Client: The target is an HPt domain-containing protein from unclassified Candidatus Omnitrophota.

Its sequence is: MVNVELKIDYDKISQELKVRPEILKRLILSFSQALADRMVKLEEALKNNDTAQMRAILHEIKGTGGNLRLTTITTAENDMHVAVKAGEEKAKLENYFKVLKQRVSELGQYLSKAAP

The starting minibinder is: SKLEKAYDDFQDEFESFKASKKAFKDFLKSHLRKHPKDSEEYQELIDDFLKEANKQEKKYEKQYKIMKKEVEEYQASQ

Predicted starting complex, target first:
Amino acid sequence: MVNVELKIDYDKISQELKVRPEILKRLILSFSQALADRMVKLEEALKNNDTAQMRAILHEIKGTGGNLRLTTITTAENDMHVAVKAGEEKAKLENYFKVLKQRVSELGQYLSKAAP
Amino acid sequence: SKLEKAYDDFQDEFESFKASKKAFKDFLKSHLRKHPKDSEEYQELIDDFLKEANKQEKKYEKQYKIMKKEVEEYQASQ
């Protein structure tokens, strides 16, 4: 079975952004490290039913993740964001959060394998 | 009404766009200070991003004015 797994085409993205691939790798690594803190804060907002904070964090992930072309992150972010906006129940939001957290973990693992 | 809901959804999309624009700009600016050897490259990236983002923001502003007028006319007719 062919899975659509995380794969970062550094050459293509760096050409689109007009930066050297080493700059792009630095940006993506920095974003991945920031996402760990974002997941903690998003989980806290979810536990507190803080919809405004959930959306603020999700906007941050969308803005940076989208511009870095990290599609698996932005797809999971968007799914949770739509559900938050629709007022779906907490149990469903927790499921969307688990998927997003898994995609963030996969990014971190991918980048660790690609370490110099 | 469907028109009023569409207007609310658009306002939310526009605010989301502005938040996303700010987030990526701030993310890039933090790297300018941390990596002075590459600051020209980061500045060019910021400039290119803002050029395209500002074009898109102007499109949102134009659509916002159109929809606001339509909603106001609908509400005045109720």
């Amino acid at each position: 079975m062919v899975n659509v797994e995380l794969k970062i085409d550094y050459d293509k993205i760096s050409q689109e952004l007009k930066v050297r691939p080493e700059i792009l790798k630095r940006l993506i690594l920095s974003f991945s490290q920031a996402l760990a803190d974002r997941m903690v804060k998003l989980e806290e907002a979810l536990k507190n039913n803080d919809t405004a904070q959930m959306r603020a964090i999700l906007h941050e992930i969308k803005g940076t993740g989208g511009n870095l072309r990290l599609t698996t992150i932005t797809t999971a972010e968007n799914d949770m964001h739509v559900a938050v906006k629709a007022g779906e129940e907490k149990a469903k939001l927790e499921n969307y959060f688990k998927v997003l957290k898994q995609r963030v973990s996969e990014l971190g693992q991918y980048l660790s394998k690609a370490a110099p | 009404s469907k028109l009023e809901k569409a207007y609310d959804d658009f306002q939310d999309e526009f605010e989301s766009f502005k938040a996303s624009k700010k987030a990526f700009k701030d993310f890039l600016k933090s790297h300018l200070r941390k990596h002075p050897k590459d600051s020209e490259e980061y500045q060019e990236l910021i400039d290119d991003f803002l050029k395209e983002a500002n074009k898109q923001e102007k499109k949102y502003e134009k659509q916002y004015k159109i929809m606001k007028k339509e909603v106001e006319e609908y509400q005045a007719s109720q």

Consultant: The structures and binding effects here are model predictions, so experiments might show something different.

Client: The first step makes H31E and E41D in the binder. What happens?

Consultant: The result is expected to be a stronger binder and becomes the current lead. In helix 1, E31 keeps histidine's hydrogen bond to target S30 and its contact with target L27. In helix 2, the shorter D41 retains the salt bridge to target R20 but lets go of that residue's backbone and of target V19. An acid near target R26 may help, though neither mutation is tested alone.

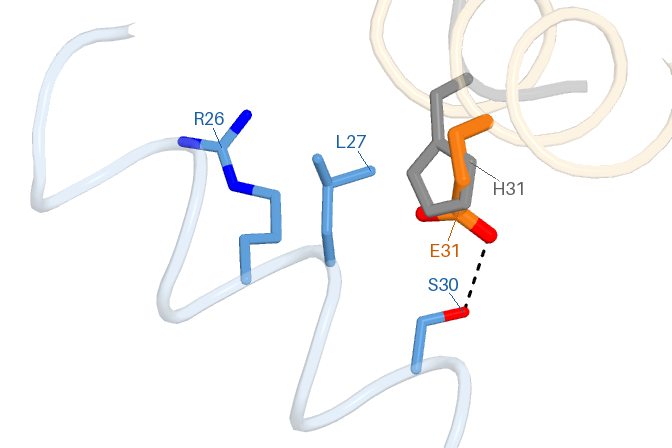
Binder H31E with target R26, L27 and S30, showing the old side chain in gray, the new one in orange and target residues in blue. Dashes in these pictures mark polar contacts in a single prediction; the text follows the consensus of the predictions, so the two can differ.

Client: What about E31D with K34E?

Consultant: That pair is expected to make a weaker binder, so the lead stays. D31 still reaches target L27 and S30, while position 34, also in helix 1, loses only a glancing touch on S30. The contacts don't explain the drop.

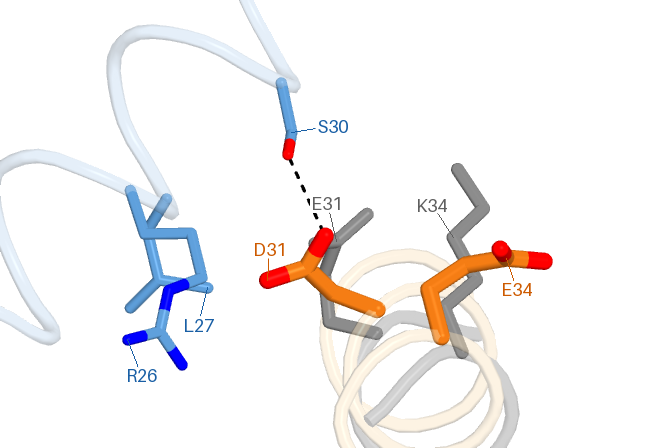
Binder E31D and K34E beside target R26, L27 and S30.

Client: How do L28F, D38W, D41N and Y42R fare together?

Consultant: Expect a much weaker binder than the current lead; none is kept. F28 and the loop residue W38 find extra packing, but replacing D38 and D41 removes their salt bridges to target R20, along with D38's bridge to target R26. R42 loses tyrosine's hold on target I23, L27 and R26. Removing acids and adding a positive charge beside these arginines probably costs more than the packing repays.

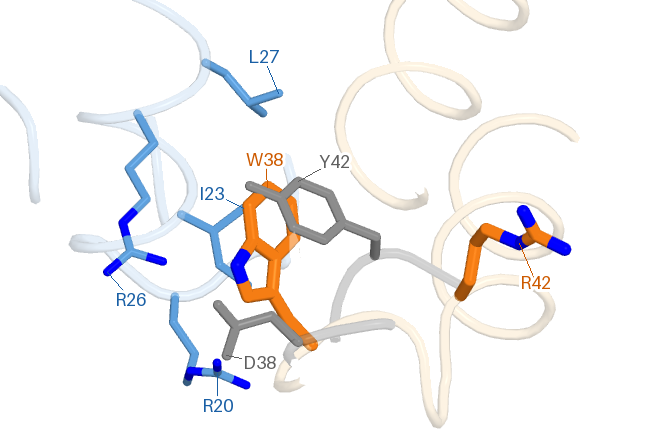
Binder D38W and Y42R with target R20, I23, R26 and L27.

Client: And K18I alone?

Consultant: It is expected to be about as strong a binder as the current lead, and is not adopted. Neither lysine nor isoleucine at this helix 1 position makes lasting contact with the target, which may be why the chemistry matters so little.

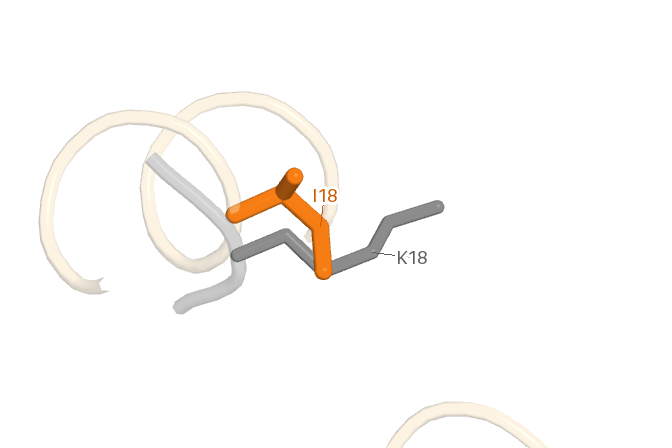
Binder K18I, with no target residue near enough to be drawn.

Client: What comes of A19T and Y42Q?

Consultant: This design is expected to be a weaker binder and is set aside. T19 rests against target H59, as alanine does. Q42 preserves the hydrogen bond to target R26 but gives up the ring's contacts with target I23 and L27. That suggests tyrosine is valuable for covering this hydrophobic patch, which a hydrogen bond alone cannot replace.

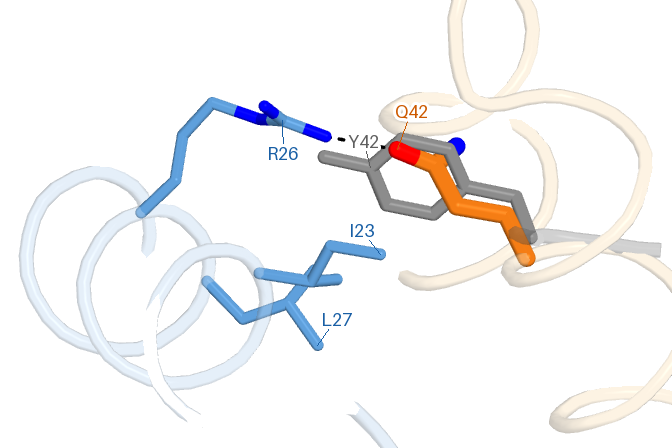
Binder Y42Q with target I23, R26 and L27.

Client: The next step combines S20G, K34A, Q63E and Q78N.

Consultant: The expectation is a binder of similar strength, so the lead is unchanged. Binder positions 63 and 78 have no steady contact before or after, and S20 and K34 only graze the target, so trimming them probably sacrifices little. Elsewhere, binder A23 gains contact with target E60, while binder L45 loses target V19.

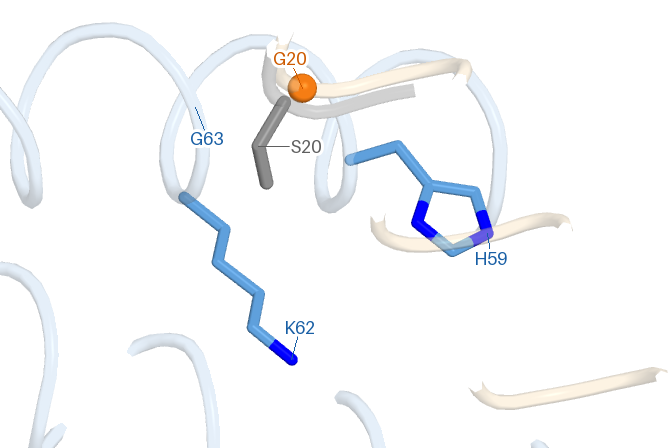
Binder S20G near target H59, K62 and G63.

Client: What do L28I and D38E do?

Consultant: The variant is expected to be neither a stronger nor a weaker binder, and the lead stands. I28 still meets target L27, and E38 keeps the salt bridges to target R20 and R26. Position 38 slips off target I23, and binder L45 off target V19, but preserving charge and hydrophobic character seems to be enough here.

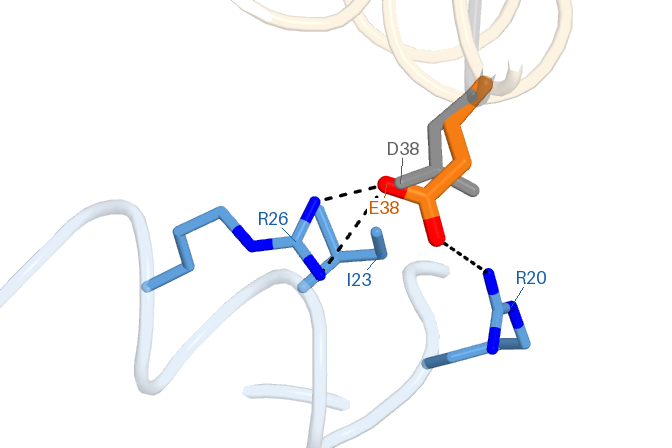
Binder D38E with target R20, I23 and R26.

Client: How about S16K, F27W, Y42R and L45I?

Consultant: A far weaker binder is expected, and the set is dropped. K16 trades a hydrogen bond to target K62 for a likely repulsive position near target K85. The bulkier W27 gains target L68 but loses S30, and I45 shifts from target L17 toward I23. R42 again makes no stable contact. Misplaced positive charge and the missing tyrosine are plausible causes, so tryptophan cannot be judged separately.

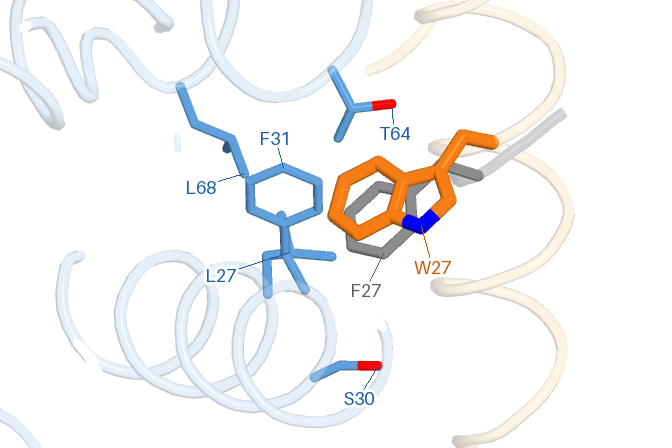
Binder F27W among target L27, S30, F31, T64 and L68.

Client: What follows from K29E, L32Q, D41E and E70L?

Consultant: Together they are expected to give a stronger binder, which becomes the current lead. Binder positions 29, 32 and 70 have no steady target contact either way. The restored E41 keeps the salt bridge to target R20, and now also lies against that residue and hydrogen-bonds to its backbone. Binder D12 gains a salt bridge to target R55. Glutamate's longer reach may contribute, but indirect effects of the other mutations cannot be excluded.

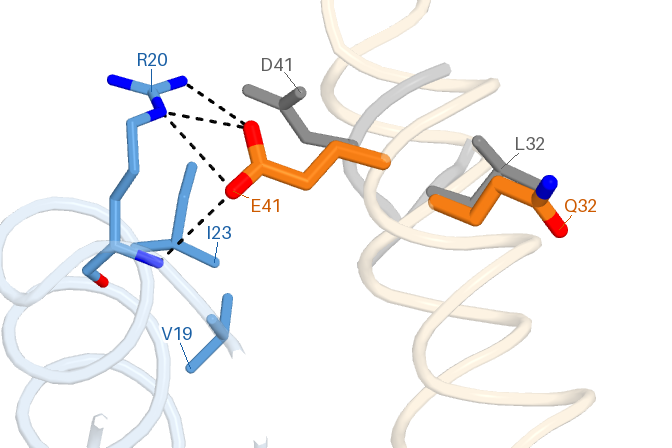
Binder D41E and L32Q with target V19, R20 and I23.

Client: And S20Y by itself?

Consultant: It is expected to be a weaker binder than the current lead, so serine stays. In helix 1, tyrosine turns faint contacts into packing against target G63 and N67, with a hydrogen bond to N67. However, binder D12 loses its salt bridge to target R55, and binder S16 its hydrogen bond to target K62. The large ring may nudge the helix out of place.

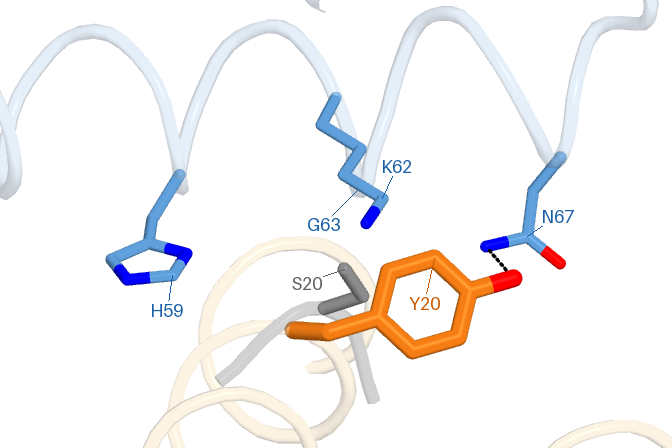
Binder S20Y with target H59, K62, G63 and N67.

Client: What about F24H, F27Y, E31T and E41D?

Consultant: That combination is expected to be a much weaker binder and is discarded. H24 hydrogen-bonds to target T64 but loses L68, and Y27 hydrogen-bonds to the backbone of target L27 and F31. T31 loses the hydrogen bond to target S30, and D41 the one to the backbone of target R20. Burying polar groups means stripping away their water, so the new bonds may be poor compensation on this largely nonpolar surface.

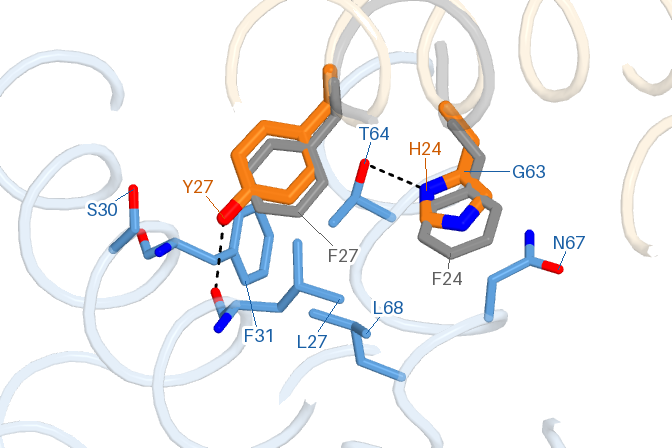
Binder F27Y and F24H with target L27, S30, F31, G63, T64, N67 and L68.

Client: How does a step with A19T, A23L, F24R and L45H turn out?

Consultant: It too is expected to yield a far weaker binder, leaving the lead in place. T19 and L23 keep their partners, target H59 and E60. R24 abandons target T64, N67 and L68 for G63, while H45 swaps side-chain packing on target L17 for a backbone hydrogen bond and contact with V19. Binder S16 and Y42 also lose hydrogen bonds. Replacing hydrophobic anchors with polar groups is a likely cause.

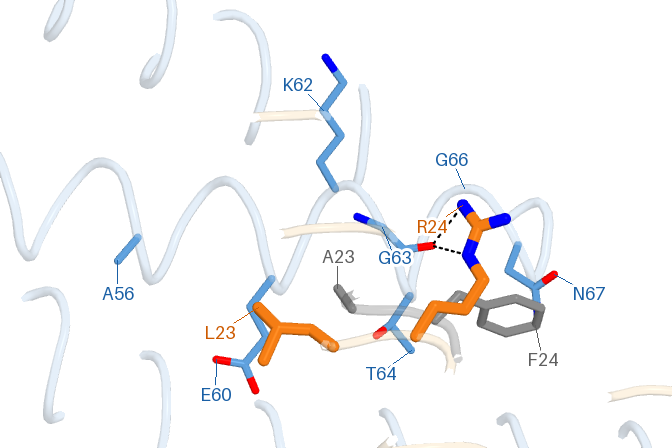
Binder F24R and A23L with target A56, E60, K62, G63, T64, G66 and N67.

Client: And S20T by itself?

Consultant: This is expected to be a stronger binder, and it takes over as the current lead. Serine only brushes target H59, K62 and G63, whereas threonine settles against them. Binder S16 gains packing with target H59 while losing its hydrogen bond to K62. The gain belongs to this mutation alone, and its extra methyl group probably fills a small gap without tyrosine's bulk.

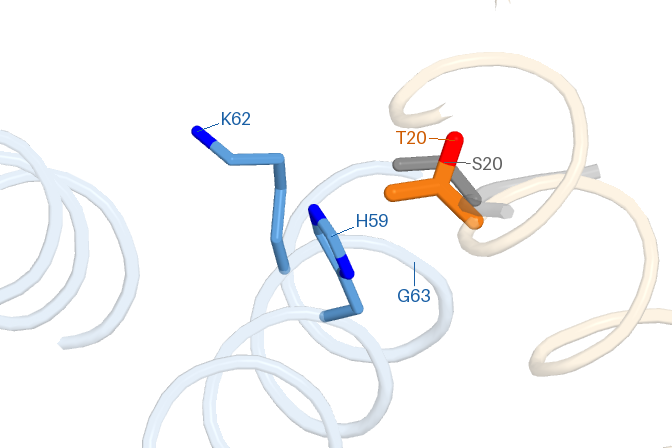
Binder S20T with target H59, K62 and G63.

Client: What happens with T20S and F24M?

Consultant: The pair is expected to produce a weaker binder, so T20 and F24 remain. Serine again merely skims target H59, K62 and G63, and M24 holds target T64 and N67 but not L68. Undoing the threonine could account for the decline, leaving methionine's own cost uncertain.

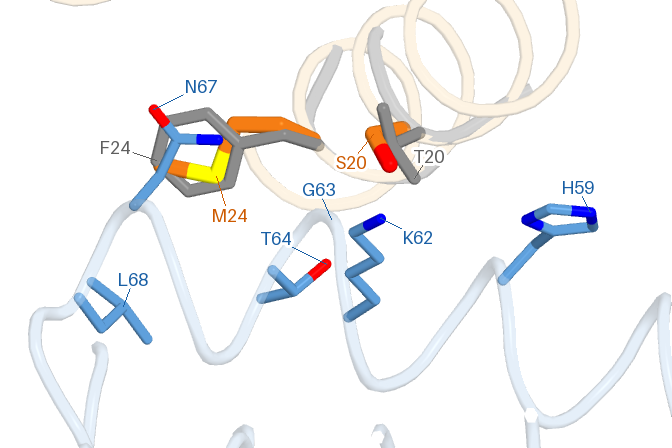
Binder F24M and T20S with target H59, K62, G63, T64, N67 and L68.

Client: How do F27L, E41W, L45A and F49Y compare with the current lead?

Consultant: They are expected to make a much weaker binder and are not retained. The leucine at binder position 27 no longer reaches target T64. W41 lies against target R20 without the salt bridge or backbone hydrogen bond, A45 loses target L17 and V19, and Y49 scarcely meets target N67. These scattered losses probably add up.

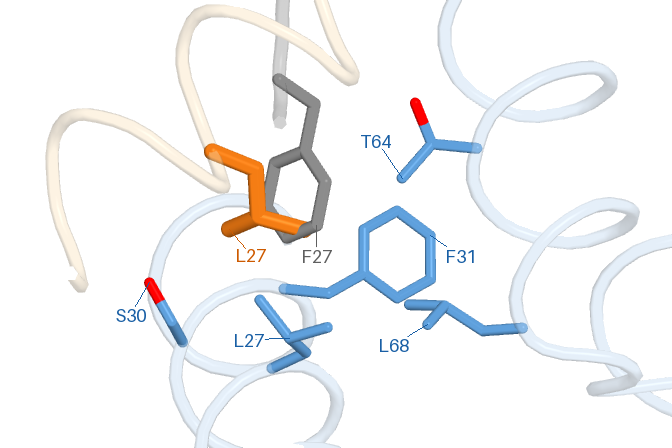
Binder F27L among target L27, S30, F31, T64 and L68.

Client: What about S16N, A19I, L28F and E41Q?

Consultant: Here a far weaker binder is expected, and the lead holds. N16 keeps its contacts with target H59, but I19 sits only loosely there. F28 reaches target L68, while binder F24 loses that contact and binder F27 loses target L27, which suggests crowding among the rings. Q41 still hydrogen-bonds to the backbone of target R20 but, being neutral, cannot form the salt bridge.

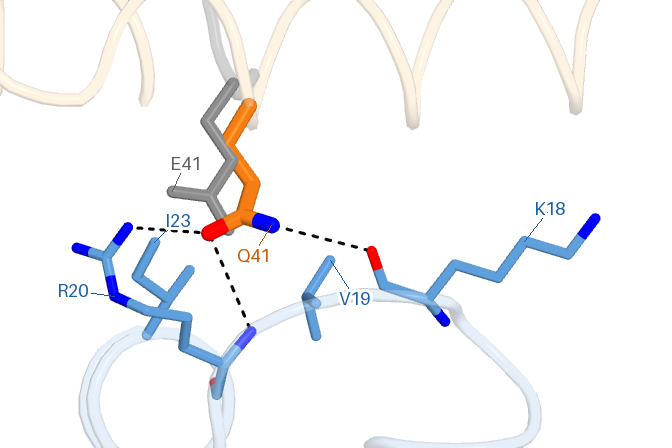
Binder E41Q with target K18, V19, R20 and I23.

Client: What does A23Q do?

Consultant: It is expected to give a weaker binder, so alanine stays. Q23 still touches target E60, but binder S16 and T20, along the same face of helix 1, stop packing against target H59. A small residue here may let the helix sit closer.

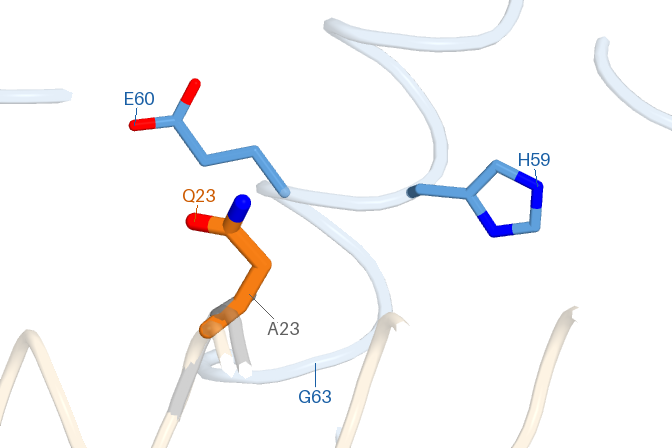
Binder A23Q with target H59, E60 and G63.

Client: And H35G with L45Y?

Consultant: That design is expected to be a weaker binder and is passed over. Glycine in the loop removes histidine's packing and hydrogen bond with target R26, and Y45 keeps target V19 but loses L17. Binder S16 and T20 also lose hold of target H59. Either mutation could be responsible.

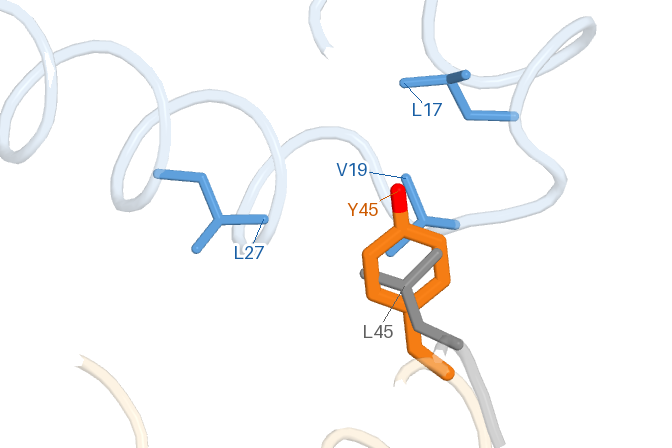
Binder L45Y with target L17, V19 and L27.

Client: Which design is best overall?

Consultant: It is the lead that emerges from S20T: SKLEKAYDDFQDEFESFKATKKAFKDFLESEQRKHPKDSEEYQELIDDFLKEANKQEKKYEKQYKIMKKLVEEYQASQ

It carries S20T, K29E, H31E, L32Q and E70L, with position 41 back at its original glutamate. It is expected to be a much stronger binder than the starting design, and its interface is predicted with confidence.

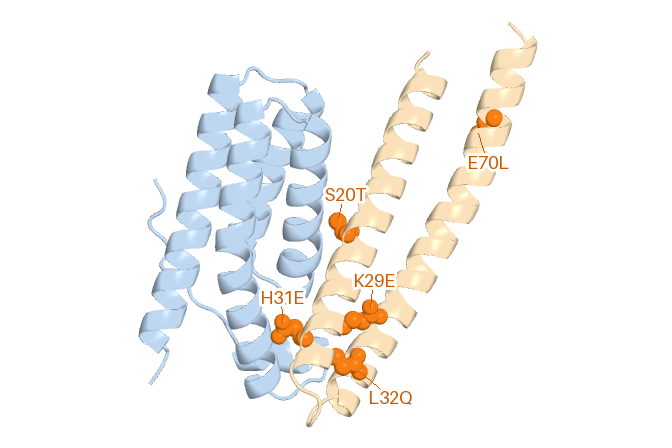
The final complex, with the target in pale blue, the binder in pale orange and side chains that differ from the start as orange spheres.

Client: So what does this target want from a binder?

Consultant: The predictions favor a hydrophobic center, with binder F24, F27 and L28 covering the surface around target L27, F31, T64 and L68. From helix 2, binder Y42 covers target I23 and L27, binder L45 meets target L17 and V19, and binder F49 meets target N67.

Beside that center, they favor acids at binder positions 38 and 41, facing target R20 and R26. Either acid seems acceptable at 38, while glutamate at 41 also reaches the backbone. Binder H35 and Y42 hydrogen-bond to target R26, binder E31 to target S30, and binder D12 pairs with target R55 and K85. Against target H59 to G63, small side chains fare best: binder S16, A19, A23 and especially T20.

The predictions argue against tyrosine at binder position 20 and glutamine at 23, each tested alone. With less certainty, because the mutations come in groups, they also discourage polar replacements for the central phenylalanines, losing the ring at 42, and removing acids or adding positive charge near the target's arginines.